Biochemist: The target is bacterial 6,7-dimethyl-8-ribityllumazine synthase, an enzyme of riboflavin biosynthesis, and the design is a 68-residue minibinder.

The target sequence is: MSINYIEGNTKPLSAKVGIVVSRWNSSITERMLNGAIKALNGNGISDEDIVVARCPGSFELPLAVKSLLESRDLDGVIALGVVIRGGTPHFEYVCDAVTTGITNLNLNTGKPIAFGVLTTDDTKQALERVGDKGNKGAEAALAVLEMISLQQELNK

The starting binder is: MTEAEQYAEKFKELVKKSGSKDIYVLLDLQNEVVDDAKEAGFSEEEIIELQVLEIEFLKKQFPERFRQ

Modelled complex:
């Protein structure tokens, strides 16, 4: 076999991880945060290597992530938010802003920022993604760990 | 009254008894009731029904704290 396959795993050699969580829809976002922390701890990241910042809503996530990266020595960040569709195009504007902002930060900083933002039509759909059988925050945590690990492998 | 509705009423009484408007105190009460429901054997669907009822109550009672 001549193809050189490189991939990460969820157990990077060491990692310092930031989490930014929006307060809007906090009944849901705080469950995402707990899921993310559990997934990090279960994959070898100690509490002292985790820093959490809270921001008002999902629109503020890109700037909060940028600020956290600039003020701490982190290997990656998890952005957690919930945007529930209303009767106006506000939903699409917030979703576009967060997606564009996080994408630009990933590329400009070269550090993985996992996109743990739920965009749903109603509260029930969002709650379905933060249960014991599936937690979007935990999924985002595993994704950021895999990307940190991938970068470690690529930089060998 | 469904079992989820009965547990939602327990949550409402706990919120009233607490006298708190602090978002994290209220979330802790929500989690206590959800944990009790899990221990009582609620299905995933019943847990979600309970959580929807709890969120609807919090939005009504504390609109400044639980905006959309």
């Amino acid at each position: 076999m001549s193809i050189n396959y490189i991939e990460g795993n969820t157990k990077p050699l060491s990692a310092k991880v930031g989490i930014v969580v929006s307060r809007w829809n906090s009944s849901i976002t705080e469950r995402m945060l707990n899921g993310a922390i559990k997934a990090l701890n279960g994959n070898g990241i100690s509490d002292e290597d985790i820093v959490v910042a809270r921001c008002p809503g999902s629109f503020e996530l890109p700037l909060a992530v940028k600020s956290l990266l600039e003020s701490r020595d982190l290997d990656g960040v998890i952005a957690l938010g919930v945007v529930i569709r209303g009767g106006t195009p506000h939903f699409e504007y917030v979703c576009d802003a967060v997606t564009t902002g996080i994408t630009n930060l990933n590329l400009n900083t070269g550090k993985p920022i996992a996109f743990g933002v739920l965009t749903t039509d109603d509260t029930k759909q969002a709650l379905e993604r933060v249960g014991d059988k599936g937690n979007k925050g935990a999924e985002a945590a595993l994704a950021v760990l895999e990307m940190i690990s991938l970068q470690q492998e690529l930089n060998k | 009254m469904t079992e989820a509705e009965q547990y939602a009423e327990k949550f409402k009484e706990l919120v009233k008894k607490s006298g708190s408007k602090d978002i994290y105190v209220l979330l802790d009460l929500q989690n206590e009731v959800v944990d009790d429901a899990k221990e009582a054997g609620f299905s995933e669907e019943e847990i979600i029904e309970l959580q929807v009822l709890e969120i609807e109550f919090l939005k009504k009672q504390f609109p400044e704290r639980f905006r959309q």

Where does it sit?

Structural biologist: Against target helices carrying S27, R31, K124 and L127, and the loops around W24 and D132. The binder's second helix makes mostly polar contacts, its third supplies nonpolar packing, and its tail reaches target W24. Every structure and outcome here is computed, with no experimental confirmation. Each candidate is built on the best design so far, the incumbent, and compared with it.

Biochemist: What does the swap Q30Y do?

Structural biologist: It underperforms the starting design in silico. Binder Q30, in the second helix, hydrogen-bonds to target S27. A bulky ring may not fit where that amide does, but the model cannot place this candidate reliably, so its contacts are unknown. Q30 stays.

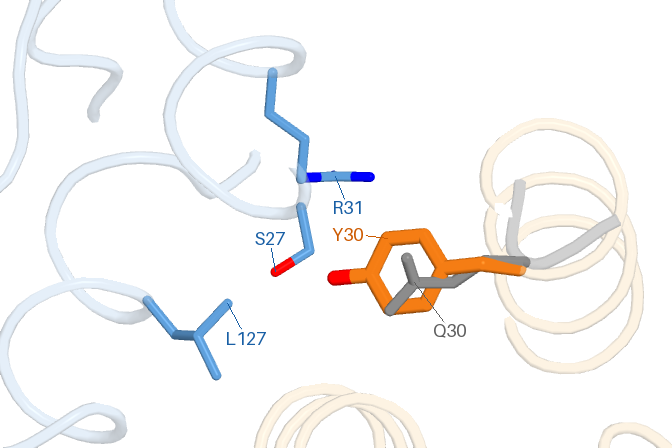
Q30Y near target S27, R31 and L127, with the old side chain gray, the new one orange and target residues blue. Only one of the repeated predictions is pictured each time, with dashes for its possible hydrogen bonds; the description keeps to bonds found in a majority of the models.

Biochemist: And I23P/L26H, in the same helix?

Structural biologist: That pair outperforms the start in silico and becomes the incumbent. I23 rests against target R23, whereas proline only grazes target S26, and position 26 of the binder has no lasting contact either way. Binder L27 leaves target S26 and S27, while binder R65 gains a backbone-to-backbone hydrogen bond with target N25. The binder may settle differently, though neither swap can be credited alone.

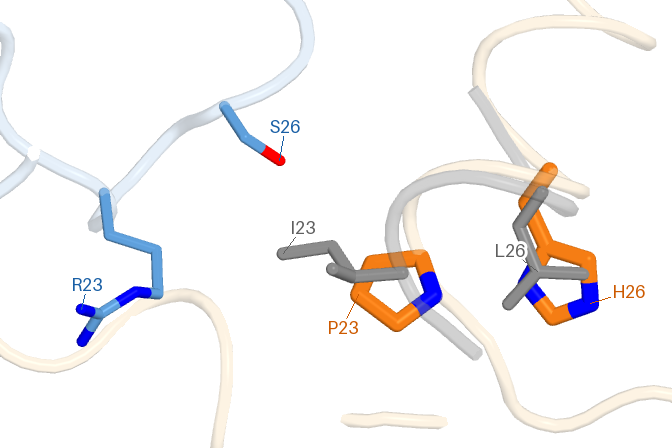
I23P/L26H with target R23 and S26.

Biochemist: How does Q51W/Q68R fare?

Structural biologist: It is predicted to destabilize the complex and is dropped. In the third helix, tryptophan extends Q51's contact with target L127 to R31, V130 and G131. But the terminal Q68, which now touches target V83 and hydrogen-bonds to I84 and H90, becomes an arginine lying against target W24. The bond to target N25 and binder E44's salt bridge with K133 also go. Extra packing apparently fails to repay those losses.

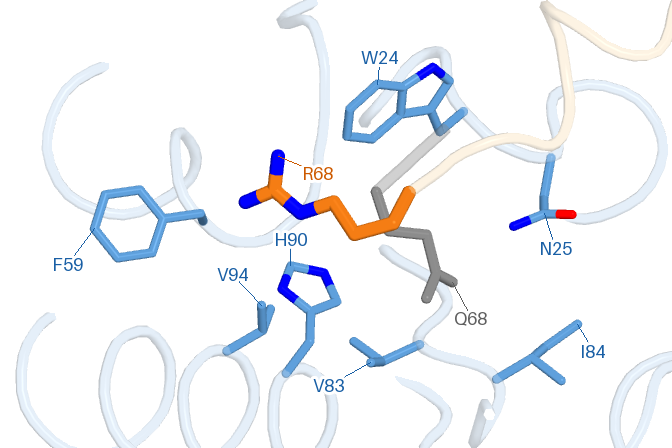
Q68R among target residues including W24, V83, I84 and H90.

Biochemist: What about Q68N alone?

Structural biologist: It ties with the incumbent in silico, so Q68 remains. The shorter amide still touches target V83 and bonds to the I84 backbone. The bond to target H90 disappears, perhaps offset by a new one from binder R67's backbone to target N25.

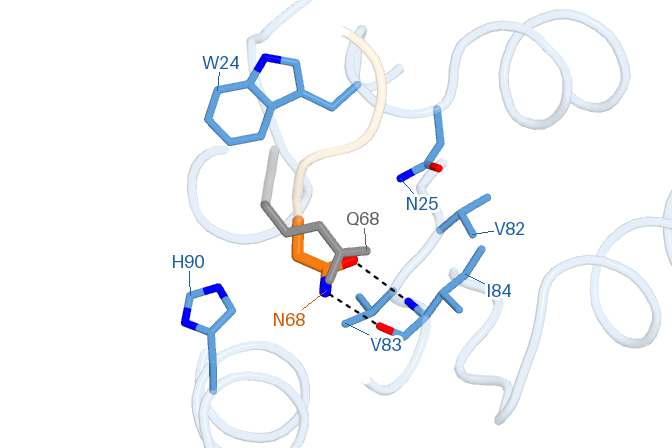
Q68N with target N25, V83, I84 and H90.

Biochemist: What happens with I48K, in the third helix?

Structural biologist: It underperforms by a wide margin in silico. Both side chains lie against target E128. Binder E45 gains a salt bridge with target K124, and binder E44 loses touch with target K133. Those shifts hardly explain so large a drop, but lysine may pay for shedding water in a spot shaped for isoleucine, which stays.

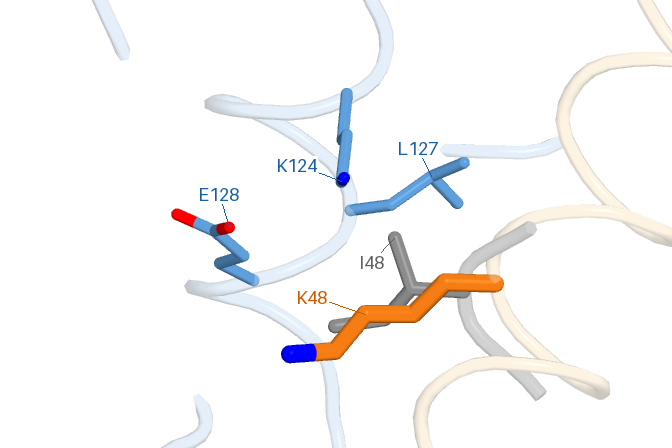
I48K beside target K124, L127 and E128.

Biochemist: And V34I, in the second helix?

Structural biologist: It is predicted to stabilize the complex and joins the incumbent. Valine and isoleucine both just brush target R31, so the contacts don't explain the gain. One extra carbon may improve local packing.

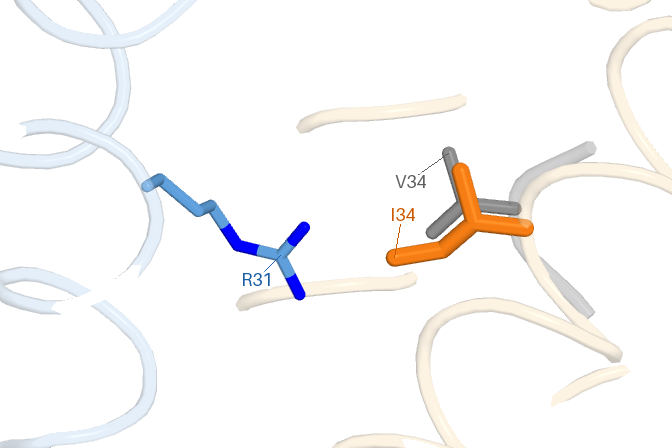
V34I beside target R31.

Biochemist: What comes of L27Q/E44D?

Structural biologist: This candidate is predicted to destabilize the complex severely, and neither swap is kept. Glutamine, like binder L27, lies against target E30. In the third helix, aspartate turns E44's packing against target K133 into a salt bridge. Binder E45 pairs with target K124 and binder I48 reaches L127, but the tail loses its packing on target I84. Giving up leucine's nonpolar surface may be costly, though the pair doesn't isolate that.

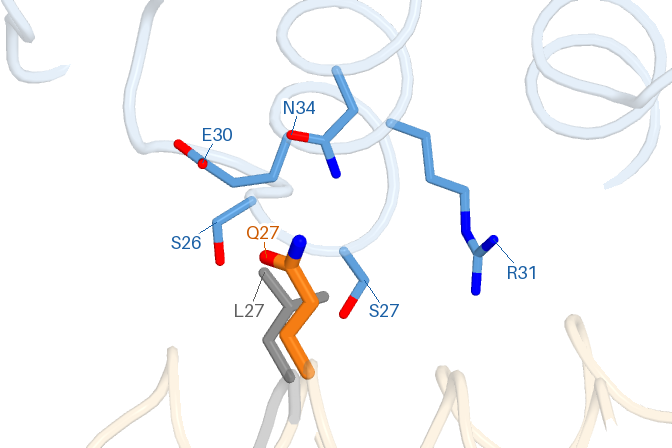
L27Q with target S26, S27, E30 and R31.

Biochemist: How about E45Y/R67I?

Structural biologist: It underperforms heavily in silico and is discarded. Binder E45, in the third helix, skims target K124, while tyrosine finds no steady partner. In the tail, R67 lies against target W24, which isoleucine scarcely reaches. Binder Q68 also loses its hold on target I84, and E44 its contact with target K133. Arginine's long, flat-ended side chain suits an aromatic ring, so removing it may loosen the tail.

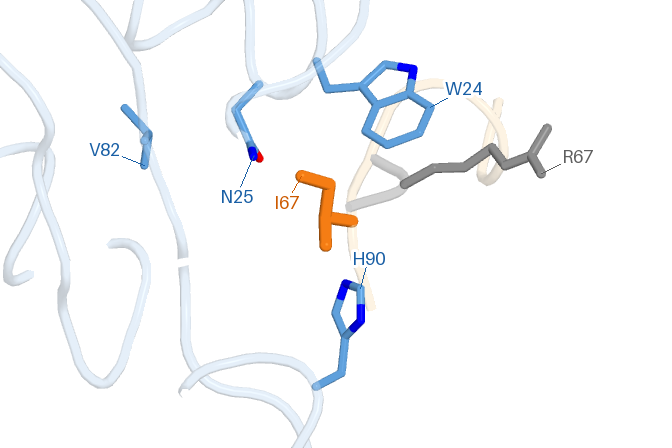
R67I with target W24, N25, V82 and H90.

Biochemist: What does I34W/K38Y do to the second helix's side of the interface?

Structural biologist: It is predicted to destabilize the complex greatly, so the incumbent stands. Tryptophan presses on target R31 more than isoleucine does, but binder N31's hydrogen bond to that arginine is lost. Tyrosine replaces K38's salt bridge to target D132 with a glancing touch. The tail loses its bond to target N25 and trades packing on W24 for a backbone hydrogen bond. Aromatic bulk seems a poor substitute for matched polar partners.

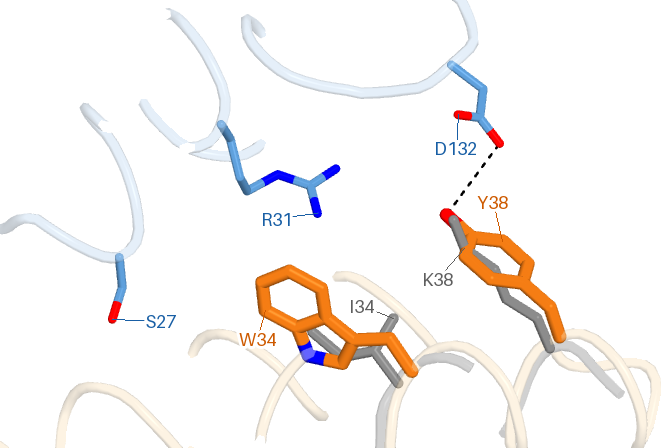
I34W/K38Y with target S27, R31 and D132.

Biochemist: And E3L?

Structural biologist: The prediction is essentially unchanged, and the swap is not adopted. Neither side chain at this first-helix position has a steady contact with the target.

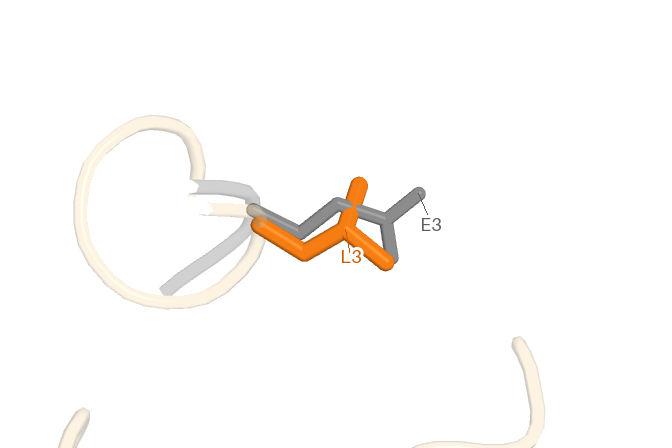
E3L, with no target residue close enough to draw.

Biochemist: What about E44D/E64L?

Structural biologist: It comes out level in silico and is not carried forward. Aspartate again forms a salt bridge with target K133, and binder I48 again reaches target L127. Tail position 64 only skims target W24 with either residue. Since E44D is tolerated here, L27Q looks the likelier cause of the earlier drop.

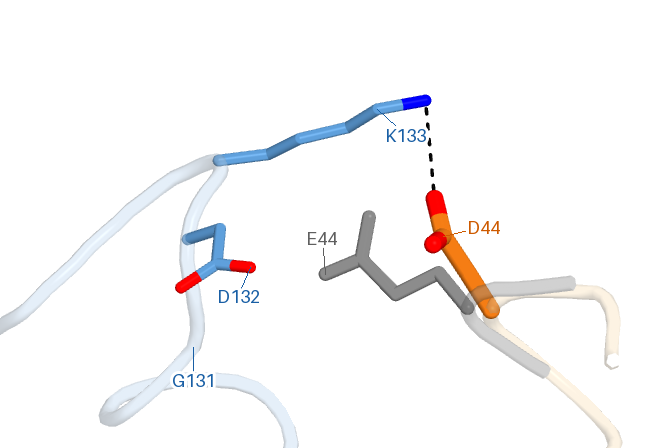
E44D near target G131, D132 and K133.

Biochemist: How does Y7F/R67Q compare?

Structural biologist: It underperforms in silico and is set aside. Position 7, in the first helix, stays off the target, while glutamine keeps little of R67's contact with target W24. Binder R65 and F66 lose target N25, and Q68 loses target V83. That again suggests R67 helps seat the whole tail, although Y7F could contribute.

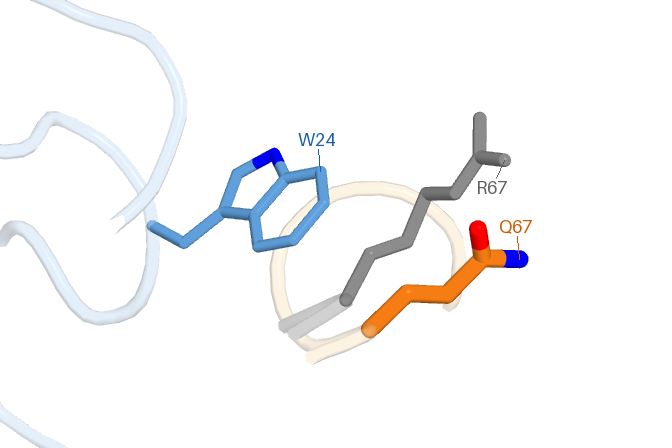
R67Q beside target W24.

Biochemist: Does E32K change anything?

Structural biologist: It matches the incumbent in silico, so E32 stays. This second-helix position makes no lasting target contact with either charge, which may be why the reversal is tolerated.

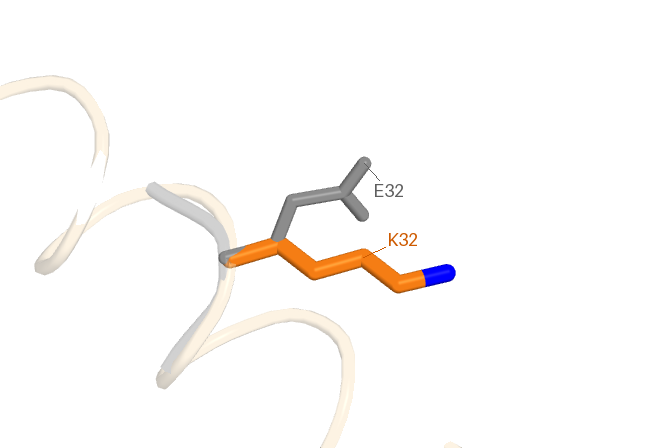
E32K, with no target residue within drawing range.

Biochemist: And L27M/Q51M?

Structural biologist: Together they are predicted to destabilize the complex, and both are dropped. Binder M27 keeps leucine's contact with target E30, and M51 adds target R31 to glutamine's contact with L127. No lost contact accounts for the result, though ordering two flexible methionines may carry a cost.

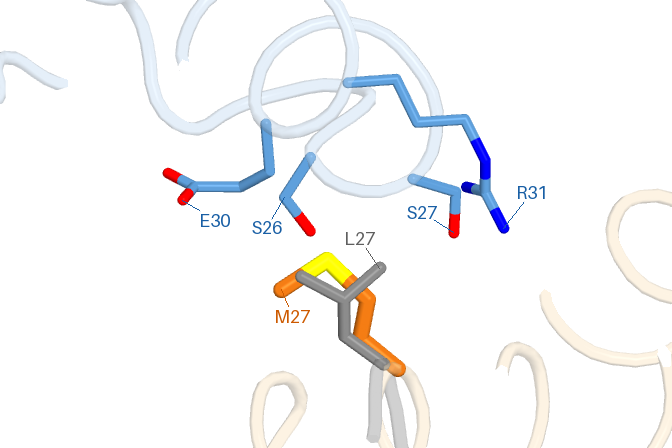
L27M near target S26, S27, E30 and R31.

Biochemist: What of F42L/F57Y?

Structural biologist: In silico it underperforms, leaving the incumbent in place. Binder position 42 is in a loop and 57 in the third helix, and neither engages the target before or after. Any explanation, such as disturbed packing within the binder, is a guess.

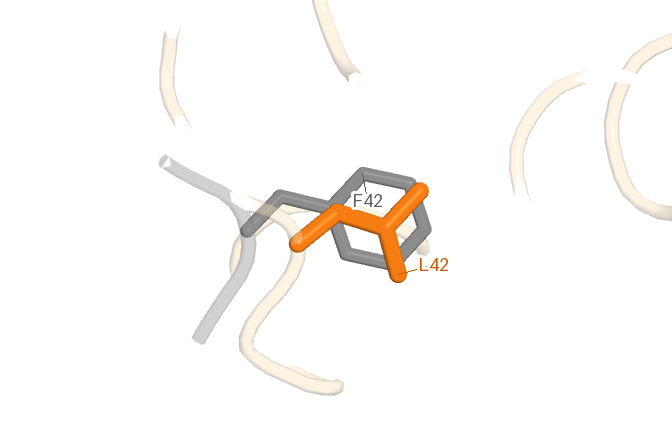
F42L, with no target residue near enough to show.

Biochemist: How does N31Q/R67N do?

Structural biologist: It is predicted to destabilize the complex and is not kept. Glutamine preserves the hydrogen bond to target R31, asparagine still lies against target W24, and binder L27 regains target S26 and S27. The contacts offer no clear cause, but keeping a partner need not mean keeping the same geometry.

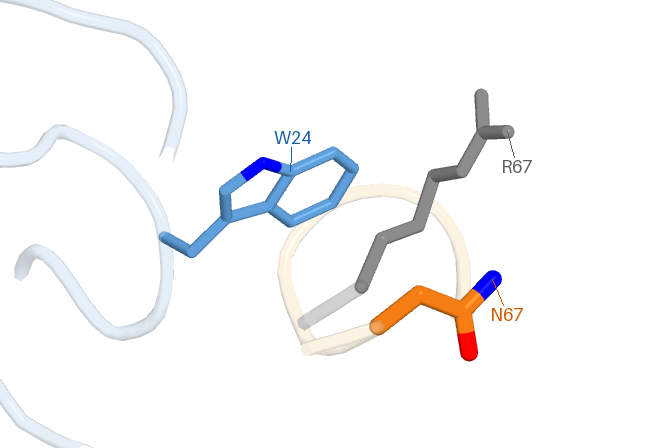
R67N beside target W24.

Biochemist: And I48L/E64D?

Structural biologist: This candidate underperforms in silico and is dropped. Leucine keeps I48's contacts with target K124 and E128 and adds L127, while aspartate grazes target W24 as E64 does. Alongside I48K, this hints that isoleucine's shape matters as well as its hydrophobicity, though E64D may share the blame.

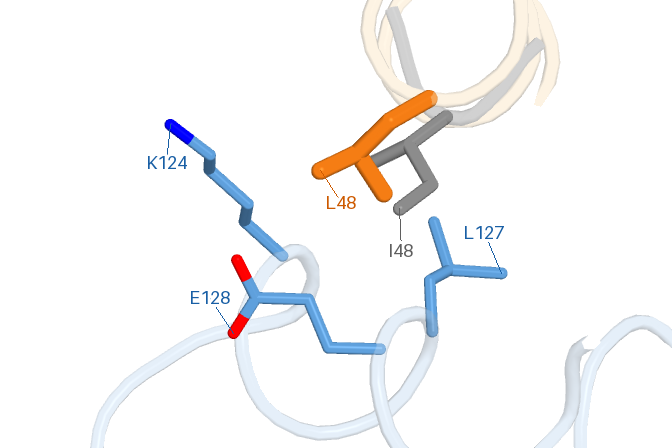
I48L with target K124, L127 and E128.

Biochemist: What does Q68L do?

Structural biologist: The swap is predicted to destabilize the complex, so glutamine stays. Q68 nestles against target V83 and I84, bonds to the I84 backbone, and uses its own backbone to bond to target H90. Leucine merely leans on H90, and binder F66 loses target N25. Since asparagine is tolerated, an amide able to bond to that backbone seems to be what counts.

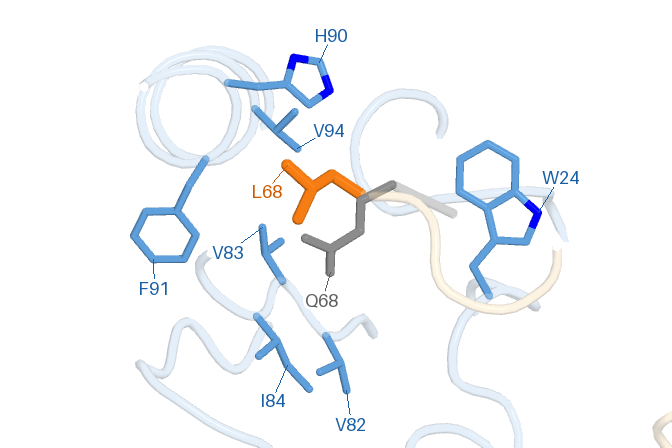
Q68L among target residues including V83, I84 and H90.

Biochemist: And E13A/R65H?

Structural biologist: It outperforms the incumbent in silico and replaces it. Position 13, in the first helix, has no steady target contact either way, and histidine keeps R65's backbone bond to target N25. The contacts don't explain the gain, and the two swaps cannot be separated.

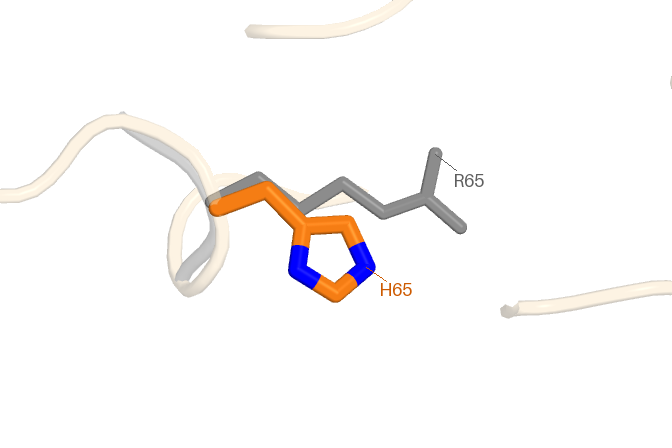
R65H, with no target residue close enough to draw.

Biochemist: Which design is best overall?

Structural biologist: The one carrying E13A/I23P/L26H/V34I/R65H. It far outperforms the start in silico, and its interface is confidently predicted.

Its sequence is: MTEAEQYAEKFKALVKKSGSKDPYVHLDLQNEVIDDAKEAGFSEEEIIELQVLEIEFLKKQFPEHFRQ

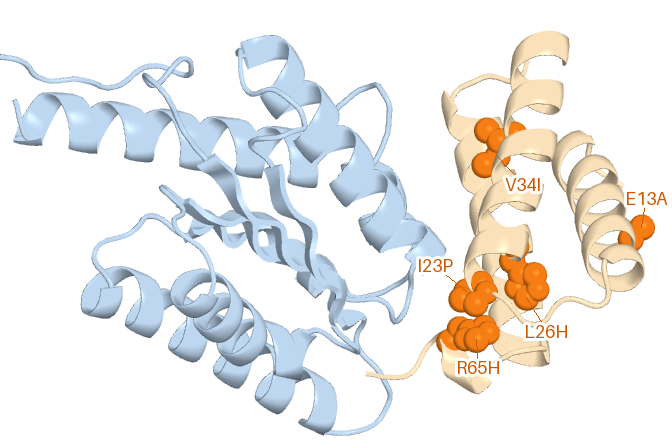
The whole final complex, with the target pale blue, the binder pale orange and side chains that differ from the start as orange spheres.

Biochemist: So what does this target want from a binder?

Structural biologist: The predictions favor polar partners along the binder's second helix: Y24, Q30 and N31 hydrogen-bonding to target R54, S27 and R31, respectively, and a positive K38 opposite target D132. In that helix they also favor leucine at 27 and isoleucine at 34, the only gain traced to a single swap.

On the third helix, the modelled interface uses branched nonpolar residues: I48 against target E128, V52 against target K124, and I55 against target S27, I28, T123 and L127. Binder Q51 adds contact with target L127, and an acidic residue at 44 meets target K133. Binder Y24, V52 and I55 are never varied, so their preferences are inferred from contacts alone.

In the tail, the predictions favor position 65's backbone and F66 meeting target N25, arginine at 67 against target W24, and an amide at 68 reaching the backbone of target I84. The binder pairs P23 with H26 and A13 with H65 are favored for less evident reasons.

They disfavor tyrosine at binder position 30, lysine at 48 and leucine at 68, along with aromatics at 34 and 38 together and every candidate that replaces R67. Added contact alone is a poor guide here, especially when it comes at the price of hydrogen bonds and salt bridges.